# An antibody against the strands and helix of a UPF0033 domain

The target was a UPF0033 domain-containing protein from Candidatus Marsarchaeota.

Target sequence: MDFGYQLKLERILDVTGKFCPEPVLRVMQAMESLKKGDLLVVLADDPAAERDLVEWAKRKNYKVVSLEKTGRTIKVVIEKAQ

The binder was an antibody Fv.

Starting design: VH: QVQLQESGAELVRPGASVKLSCKASGYISTFYSNNWVKQRPGQGLEWIGNIDLIIGGTNYNQKFKDKATLTVDKSSNTAYIQLSSPTSEDSAVYYCTRQELGLIYWGQGTTLTVSA VL: DIQLTQSPALMSASPGEKVTMTCSASSSVYYIYWYQQKPRSSPKPWIYLDSNLASGVPARFSGSGSGTSYSLTISSMEAEDAATYYCQQLYYTPYTFGGGTKLELK

Structure prediction before any mutation:
């Protein structure tokens, strides 16, 4: 059965070029349309976005599945874990 | 479920360029990167570099920047590493790895021997 | 570059002993991945995202840590646990590995 396929939706959100607080606000909005277990891939390049996204995800009890940095761009994968 | 199949062992003469391959099968996400790792006999693991298929671009460990060239053929889901001007120092096992959404998959490794 | 220092480089443990090995980063990373490698085999994912066990890894293994200090623990050594363990950071390129901890059965 496509167990993981039916329980997880992958979505990319590109907020590069946006500055605090917009990256977190856009992520909050995107998360409202996702279900428990869904993944959001966030691309950002505001220096503050890394800390802001990680702290926000922790406060919401979401799971940061990966966090990678390439040049100025960060890629954060967040699971809506509750 | 992702499987990585690396090309077979290679024996090459010094200076003869060599290209190793790594074919992916199974679930393939658009949110992935392909990495290469070197291990000499009895030694640790060295990250050579990767190609990030989301952000785009190739990242090299500075140690390997003039030695290795990484490419990907998206149509065949195959990653490549080309080693220029091989020497005995390049004799090693070369692993490909694939990172998808926090999970990491490893190939079986390709042994490269550069003859003296 | 982020340097990862694994300690000890070599250790021995008798069956039943608790084993702890460490991975120290030269600057903060968010997560550490751990791999087990036995001779003539590829490294195997062992612990991902600090504390999550990869499929098939016995429950006696655990991972912990944050910031610059991470550890892998075996609550009760078994003969099959003799291997070399590597840590890796995937926060910032180059995605460096630690030098490894070789765990031998005493």
């Amino acid at each position: 059965m496509d167990f993981g396929y039916q329980l997880k939706l992958e979505r990319i959100l590109d907020v590069t070029g946006k500055f605090c607080p917009e990256p977190v606000l856009r992520v909050m909005q995107a998360m409202e349309s996702l279900k428990k277990g869904d993944l959001l891939v966030v691309l950002a390049d505001d220096p503050a976005a890394e800390r802001d996204l990680v702290e926000w995800a922790k406060r919401k009890n979401y799971k940061v599945v990966s966090l990678e940095k390439t040049g100025r761009t960060i890629k954060v994968v967040i699971e809506k874990a509750q | 479920q992702v499987q990585l199949q690396e090309s077979g062992a290679e024996l090459v003469r010094p200076g003869a360029s060599v290209k190793l391959s790594c074919k992916a099968s199974g679930y393939i996400s658009t949110f992935y990167s392909n990495n290469w790792v070197k291990q000499r006999p009895g030694q640790g693991l060295e990250w050579i570099g990767n190609i990030d298929l989301i952000i785009g671009g190739t990242n090299y460990n500075q140690k390997f920047k003039d030695k290795a060239t990484l490419t990907v053929d998206k149509s065949s889901n195959t990653a490549y590493i080309q080693l220029s001007s091989p020497t005995s120092e390049d004799s090693a096992v070369y692993y490909c790895t694939r990172q998808e959404l926090g999970l990491i998959y490893w190939g079986q490794g390709t042994t490269l021997t550069v003859s003296a | 570059d982020i340097q990862l220092t694994q300690s000890p480089a070599l250790m021995s443990a008798s069956p039943g002993e608790k084993v702890t090995m460490t991975c120290s980063a030269s600057s903060s990373v968010y997560y550490i991945y751990w791999y087990q490698q036995k001779p003539r085999s590829s490294p195997k994912p062992w612990i991902y995202l600090d504390s999550n066990l990869a499929s098939g890894v016995p429950a006696r293994f655990s991972g912990s840590g944050s910031g610059t200090s991470y550890s892998l623990t075996i609550s009760s050594m078994e003969a099959e646990d003799a291997a070399t363990y590597y840590c890796q950071q995937l926060y910032y390129t180059p995605y460096t590995f630690g030098g490894g901890t070789k765990l031998e059965l005493k």

The site lay mostly on the target's strands, taking in E10, I12, L39, V41, L43, the stretch from V64 to T70, and T73, K75 and V77. A helix supplied E50 and V54, and a loop added G71. Target residues have no prefix here, while H: and L: mark the antibody's heavy and light chains, each numbered sequentially.

All structures and binding outcomes were computed, not measured. Each mutant was built on and compared with the working design, the best one up to that point.

## CDR-H3 beside E10

The first change, H:L101H, was predicted to boost binding. Leucine had packed against E10 and V77. Histidine kept those contacts, reached L39 and formed a hydrogen bond to E10, so its partly polar ring probably suited a spot where an acid sits beside hydrophobic side chains. Elsewhere, L:Y30 lost its hydrogen bond to E50 and settled against V64. This mutant became the working design.

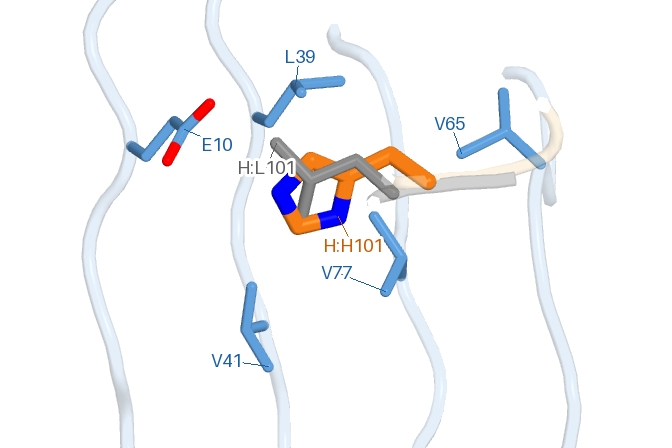
H:L101H with target E10, L39, V41, V65 and V77; close-ups show the old side chain in gray, the new one in orange and target residues in blue. Throughout, dashed lines are the polar contacts of just the one model drawn; only those that persist from model to model count as bonds in the text.

## The light chain from the helix to K69

L:Y92D was predicted to diminish binding sharply. The tyrosine had rested against K69, and with aspartate the complex could not be modelled with confidence. An acid beside a lysine may look attractive, but much of a lysine is hydrocarbon, and covering that part may have mattered more. The change was dropped.

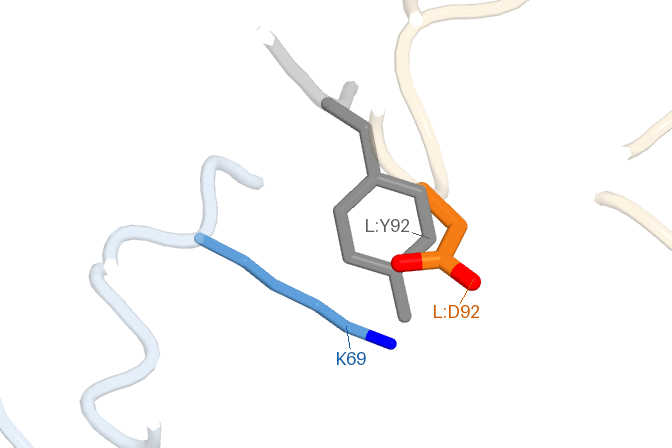
L:Y92D beside target K69.

Combining H:Y27L, L:Y92N and L:Y95F also greatly diminished predicted binding. In the working design, H:Y27 had no consistent contact, L:Y92 packed against K69 and L:Y95 hydrogen-bonded to E68. No reliable pose emerged, and the mutant was set aside. Another short polar residue at L:92 was a plausible cause, though the three changes could not be separated.

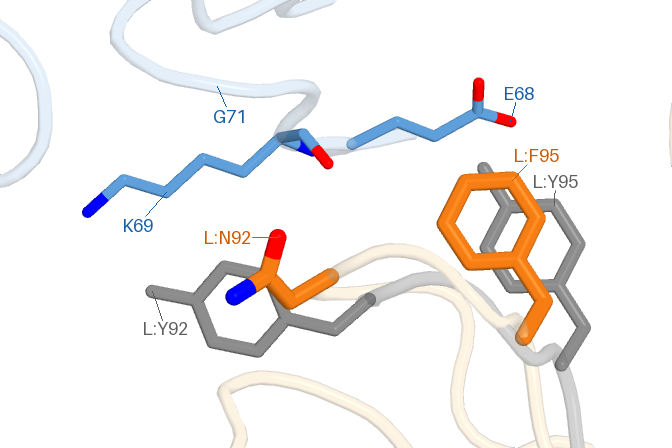
L:Y95F and L:Y92N with target E68, K69 and G71.

With L:Y30M, predicted binding was again much diminished. Tyrosine had spanned V54, V64 and L67, a hydrophobic patch shared by helix and strand. Methionine is hydrophobic too, yet it left the binder's placement uncertain, suggesting that the patch needed a broad, rigid ring. The tyrosine stayed.

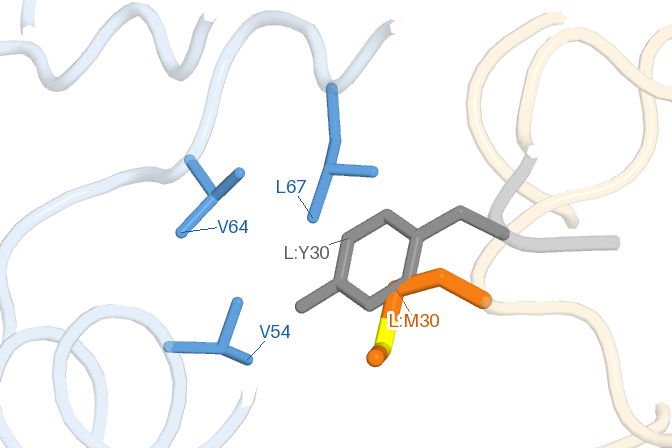
L:Y30M with target V54, V64 and L67.

## CDR-H1 and CDR-H2 on the strands

H:I55Y was predicted to diminish binding. Isoleucine had packed against K75, whereas tyrosine lay against T73, with the antibody in a different pose. The larger ring may not have fitted the original arrangement, and it was not kept.

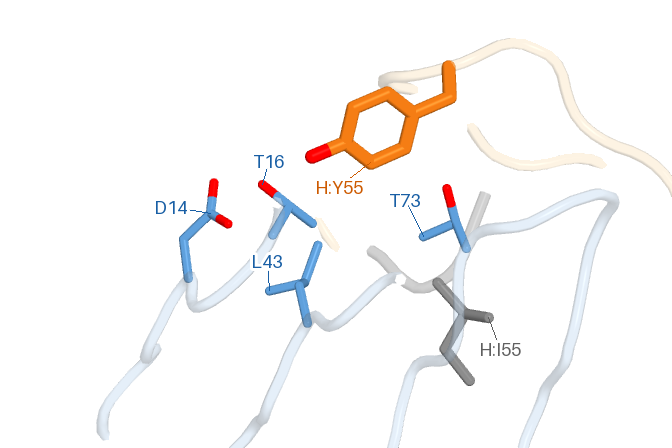
H:I55Y with target D14, T16, L43 and T73, the old binder overlaid on the new pose.

Together, H:F31L and H:I54V boosted predicted binding. Phenylalanine at H:31 had touched E10 and I12, while leucine touched E10 and V41. At H:54, valine kept the isoleucine's contacts with L43 and K75 but gave up V41. Smaller hydrophobic side chains may have sat more comfortably on these strands, although neither change was tested alone. Both entered the working design.

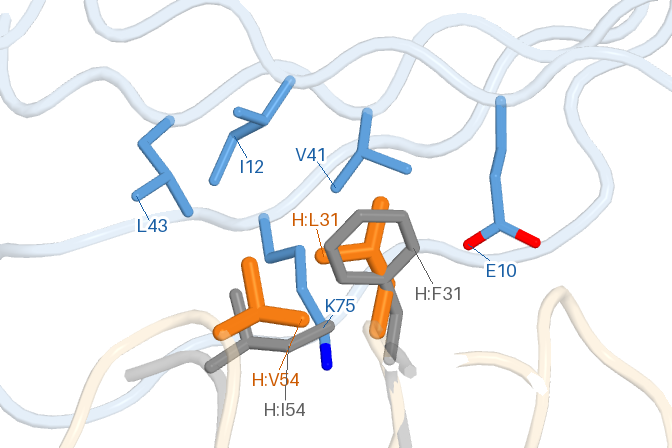
H:I54V and H:F31L with target E10, I12, V41, L43 and K75.

## CDR-L1 and CDR-L3 along V64 to K69

The mutant carrying L:Y31G, L:Y91F and L:T93P was predicted to diminish binding. Glycine lost the hydrogen bond from L:Y31 to the V64 backbone. L:Y91 had hydrogen-bonded to E50 and K69, including a backbone pairing with K69, but phenylalanine only packed against S66 and L67. Position L:93 made little contact as either residue.

The pose shifted, bringing H:I55 onto T70 and I74 and H:L103 onto F3, while separating H:Q99 from E68 and L:Y92 from K69. The new packing apparently did not repay the lost hydrogen bonds, and none of the changes was retained.

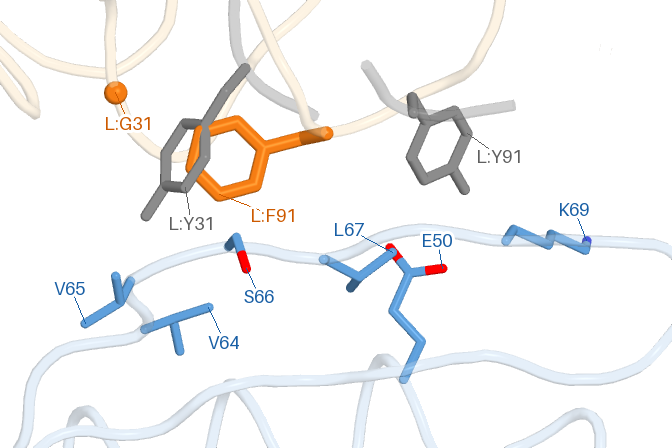
L:Y91F and L:Y31G with target E50, V64, V65, S66, L67 and K69.

Pairing L:Y91Q with L:Y95L likewise diminished predicted binding. Glutamine preserved the backbone pairing with K69 and the packing on L67, but lost the tyrosine's other contacts with E50 and K69. Leucine at L:95 no longer engaged E68. L:Y30 and L:Y92 picked up hydrogen bonds to E50, with L:Y30 leaving V64. Those substitute bonds seemingly could not make up for the missing rings, so the pair was discarded.

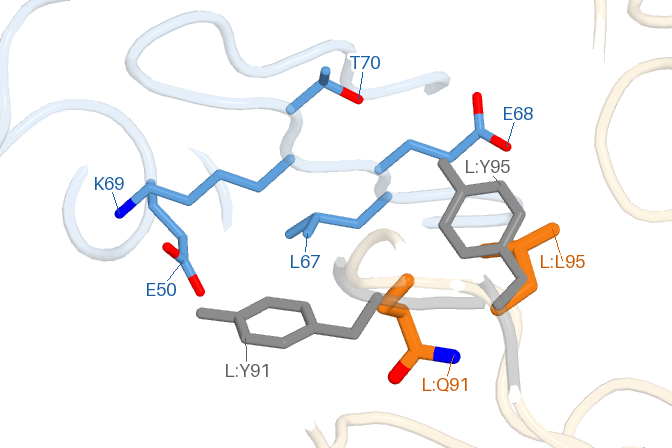
L:Y91Q and L:Y95L with target E50, L67, E68, K69 and T70.

## The heavy-chain loops around E10

H:T30P was predicted to diminish binding. Both threonine and proline only grazed E10, so local contacts did not explain the result. Farther away, H:I55 left T73 and L:Y91 lost a hydrogen bond to K69. Proline's backbone constraint may have altered how the antibody sat, and threonine was kept.

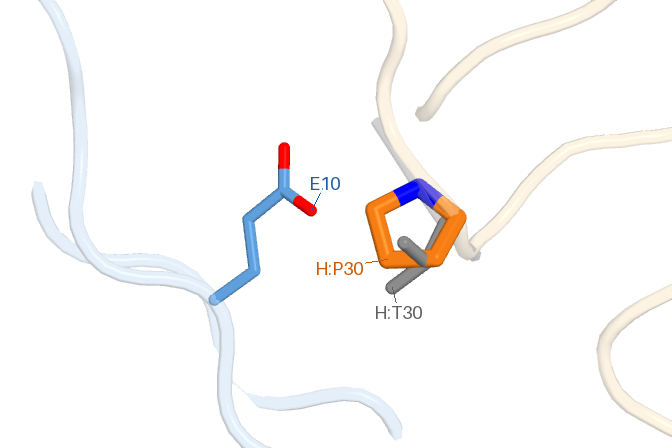
H:T30P beside target E10.

Predicted binding was also diminished by H:H101F. Phenylalanine packed against E10 and L39 as histidine had, but could not hydrogen-bond to E10, and L:Y91 again lost a hydrogen bond to K69. Histidine remained, having outperformed both leucine and phenylalanine, which suggested that its polar nitrogens mattered here.

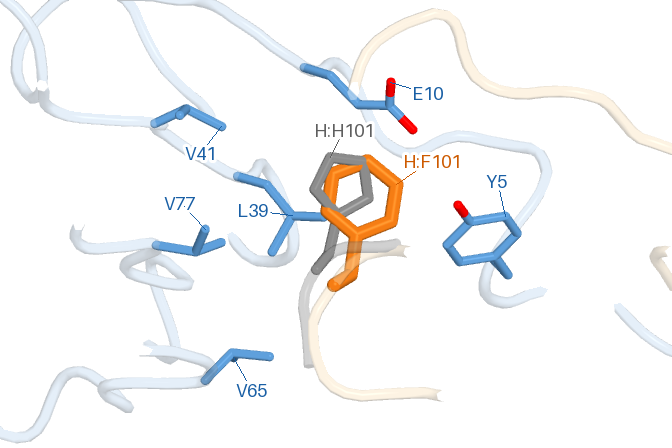
H:H101F with target Y5, E10, L39, V41, V65 and V77.

## The loops around E68

L:L90F left predicted binding about the same. Leucine and phenylalanine each merely brushed L67 and E68, so the extra bulk apparently found little to work with. The working design kept leucine.

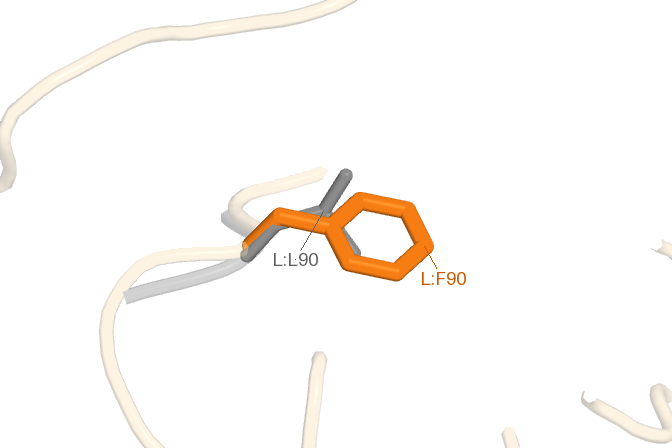
L:L90F, with no target residue close enough to be drawn.

The combination of H:G102S, L:Y92I and L:Y95F was predicted to boost binding. Serine packed against V65, which glycine had hardly touched. Isoleucine maintained the contact with K69, and phenylalanine exchanged the hydrogen bond to E68 for packing against it. L:T93 gained a backbone hydrogen bond with K69 and contact with T70, while H:H101 lost its packing on E10.

All three changes were carried forward, with no way to credit just one. Still, the result fitted the idea that L:92 needed hydrophobic bulk, and showed that L:Y95F, earlier part of a poorer mutant, could be accommodated.

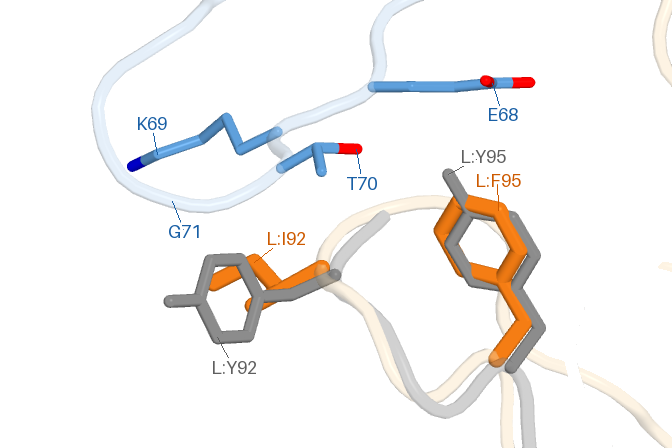
L:Y95F and L:Y92I with target E68, K69, T70 and G71.

## Between the helix and L67

L:Y30V with L:Y91A was predicted to diminish binding severely. L:Y30 had covered V54, V64 and L67, while L:Y91 had bridged E50, L67 and K69. With both rings gone, no trustworthy pose was found. Valine and alanine were probably too short to span this surface, and both tyrosines stayed.

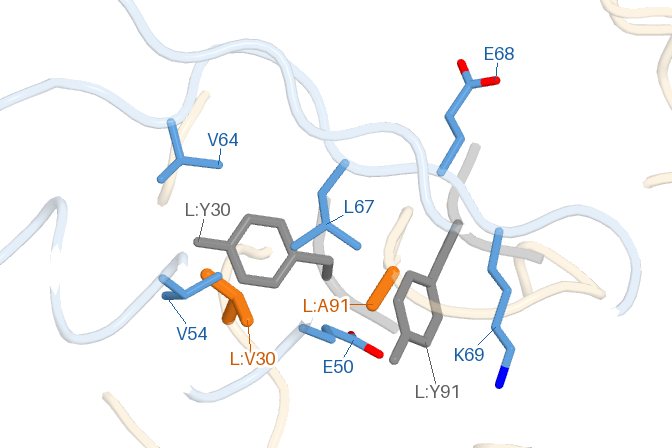
L:Y91A and L:Y30V with target E50, V54, V64, L67, E68 and K69.

## The heavy chain near K75 and E68

H:V54P plus H:Q99V strongly diminished predicted binding. Proline gave up the packing on L43 and K75 and only skimmed I12, while valine at H:99 lost glutamine's hydrogen bond to E68. The antibody shifted, pulling H:I55 off T73 and K75 and H:S102 off V65. A distorted loop, the loss of a polar partner for E68, or both could have been responsible. Neither change was adopted.

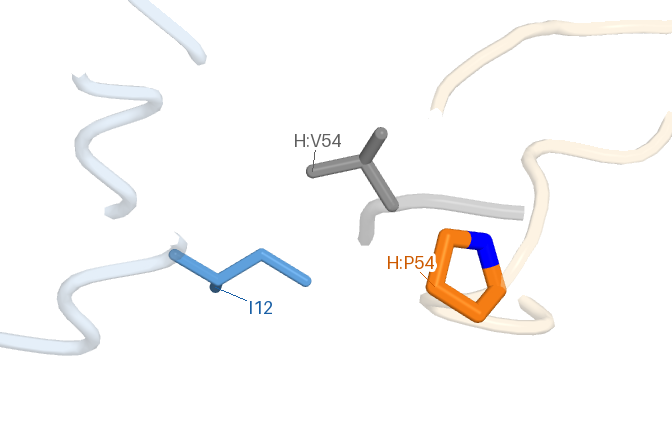
H:V54P with target I12, the old binder overlaid on the new pose.

On its own, H:Q99K was predicted to boost binding. Where glutamine had hydrogen-bonded to E68, lysine formed a salt bridge with it and added a hydrogen bond to S66. Positive charge was probably especially useful because the antibody's own H:D52 lay close to the like-charged E68. Lysine joined the working design.

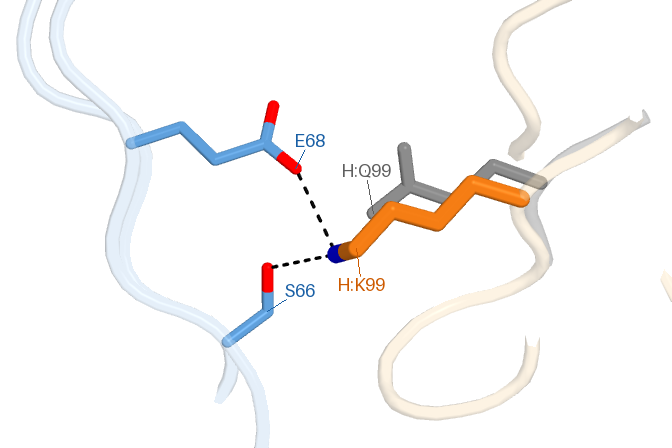
H:Q99K with target S66 and E68.

## The loops near V64 and V65

Predicted binding was essentially unchanged by L:L49M. Methionine packed against V65 just as leucine had, suggesting that either hydrophobic side chain would serve. Leucine stayed in place.

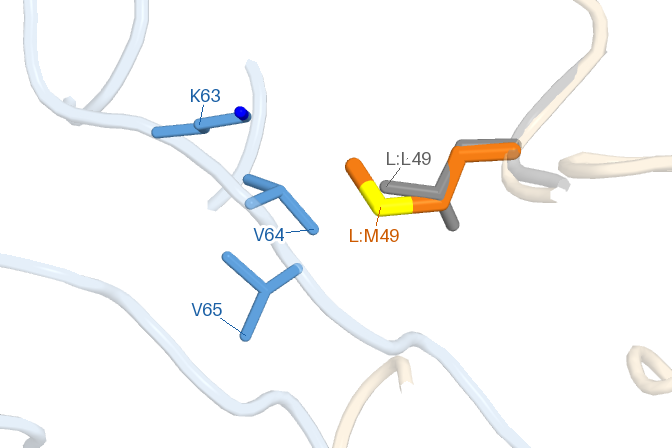
L:L49M with target K63, V64 and V65.

Making L:Y30G and L:L90R together was predicted to diminish binding greatly. Glycine abandoned V54, V64 and L67, and arginine found no stable partner where leucine had lightly touched L67 and E68. The pose moved, and L:Y31 lost its hydrogen bond to the V64 backbone. The loss of L:Y30 was a likely cause, given the earlier replacements, although arginine may have contributed. The pair was rejected.

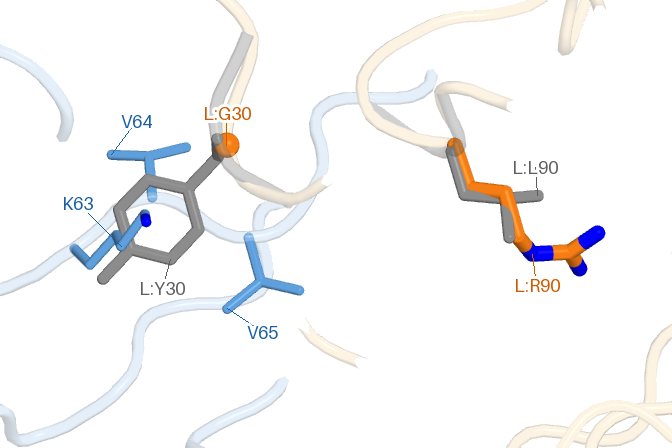
L:Y30G and L:L90R with target K63, V64 and V65, the old binder overlaid on the new pose.

For H:S29F, L:Y31I and L:T93S combined, predicted binding was heavily diminished. Phenylalanine traded serine's hydrogen bond to E10 for packing on E10 and L39. Isoleucine lost the tyrosine's packing and hydrogen bond at V64, touching S66 and L67 instead. Serine at L:93 preserved the contacts with K69 and T70, so suspicion fell mainly on the other two changes. None was kept.

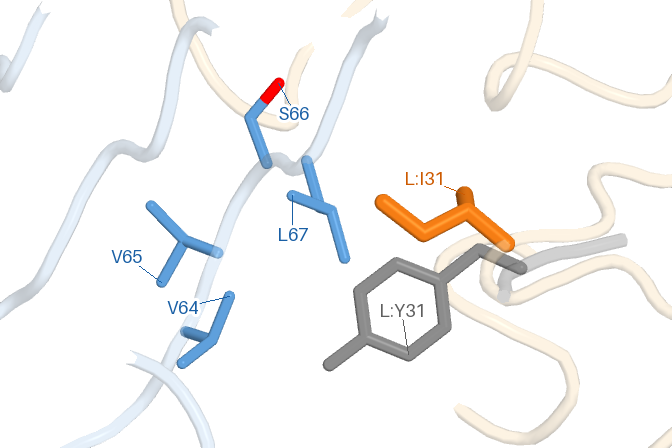
L:Y31I with target V64, V65, S66 and L67.

## The whole interface

The best design overall was the one completed by H:Q99K, which also carried H:F31L, H:I54V, H:L101H, H:G102S, L:Y92I and L:Y95F. Its interface was modelled with confidence, and it was predicted to bind far better than the starting design.

Final design: VH: QVQLQESGAELVRPGASVKLSCKASGYISTLYSNNWVKQRPGQGLEWIGNIDLVIGGTNYNQKFKDKATLTVDKSSNTAYIQLSSPTSEDSAVYYCTRKEHSLIYWGQGTTLTVSA VL: DIQLTQSPALMSASPGEKVTMTCSASSSVYYIYWYQQKPRSSPKPWIYLDSNLASGVPARFSGSGSGTSYSLTISSMEAEDAATYYCQQLYITPFTFGGGTKLELK

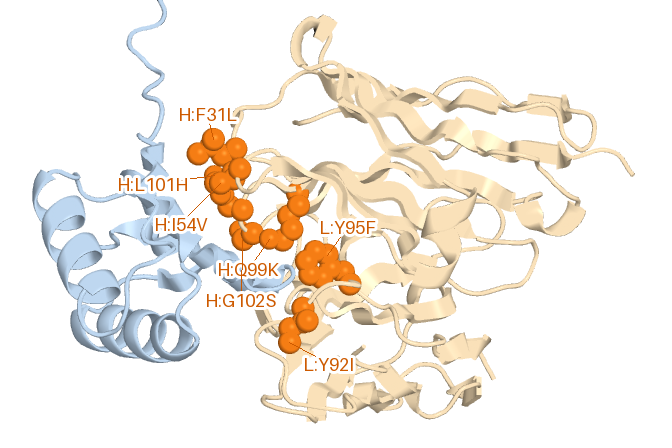
The whole final complex, with the target in pale blue, the binder in pale orange and side chains that differ from the start as orange spheres.

## What this target wants from a binder

On the light chain, the predictions favored tyrosines at L:30, over V54, V64 and L67; at L:31, bonded to the V64 backbone; and at L:91, reaching from E50 to K69. Only L:30 was tested alone, but every mutant replacing any of them fared worse. The best design also paired the CDR-L3 backbone with K69, packing isoleucine at L:92 against that lysine and phenylalanine at L:95 against E68.

On the heavy chain, they favored polar partners for the target's acids: histidine at H:101 for E10 and lysine at H:99 for E68, each supported by a single change. H:S29 also bonded to E10, and H:D52 formed a salt bridge with K75. Modest aliphatic side chains at H:31, H:54 and H:55 suited the surface around I12, L43, T73 and K75, while H:S102 and L:L49 covered V65.

The predictions argued against aspartate at L:92, tyrosine at H:55, proline at H:30 and purely hydrophobic residues at H:101. Above all, they favored keeping the light-chain tyrosines in place while matching E10 and E68 with side chains able to bond to them.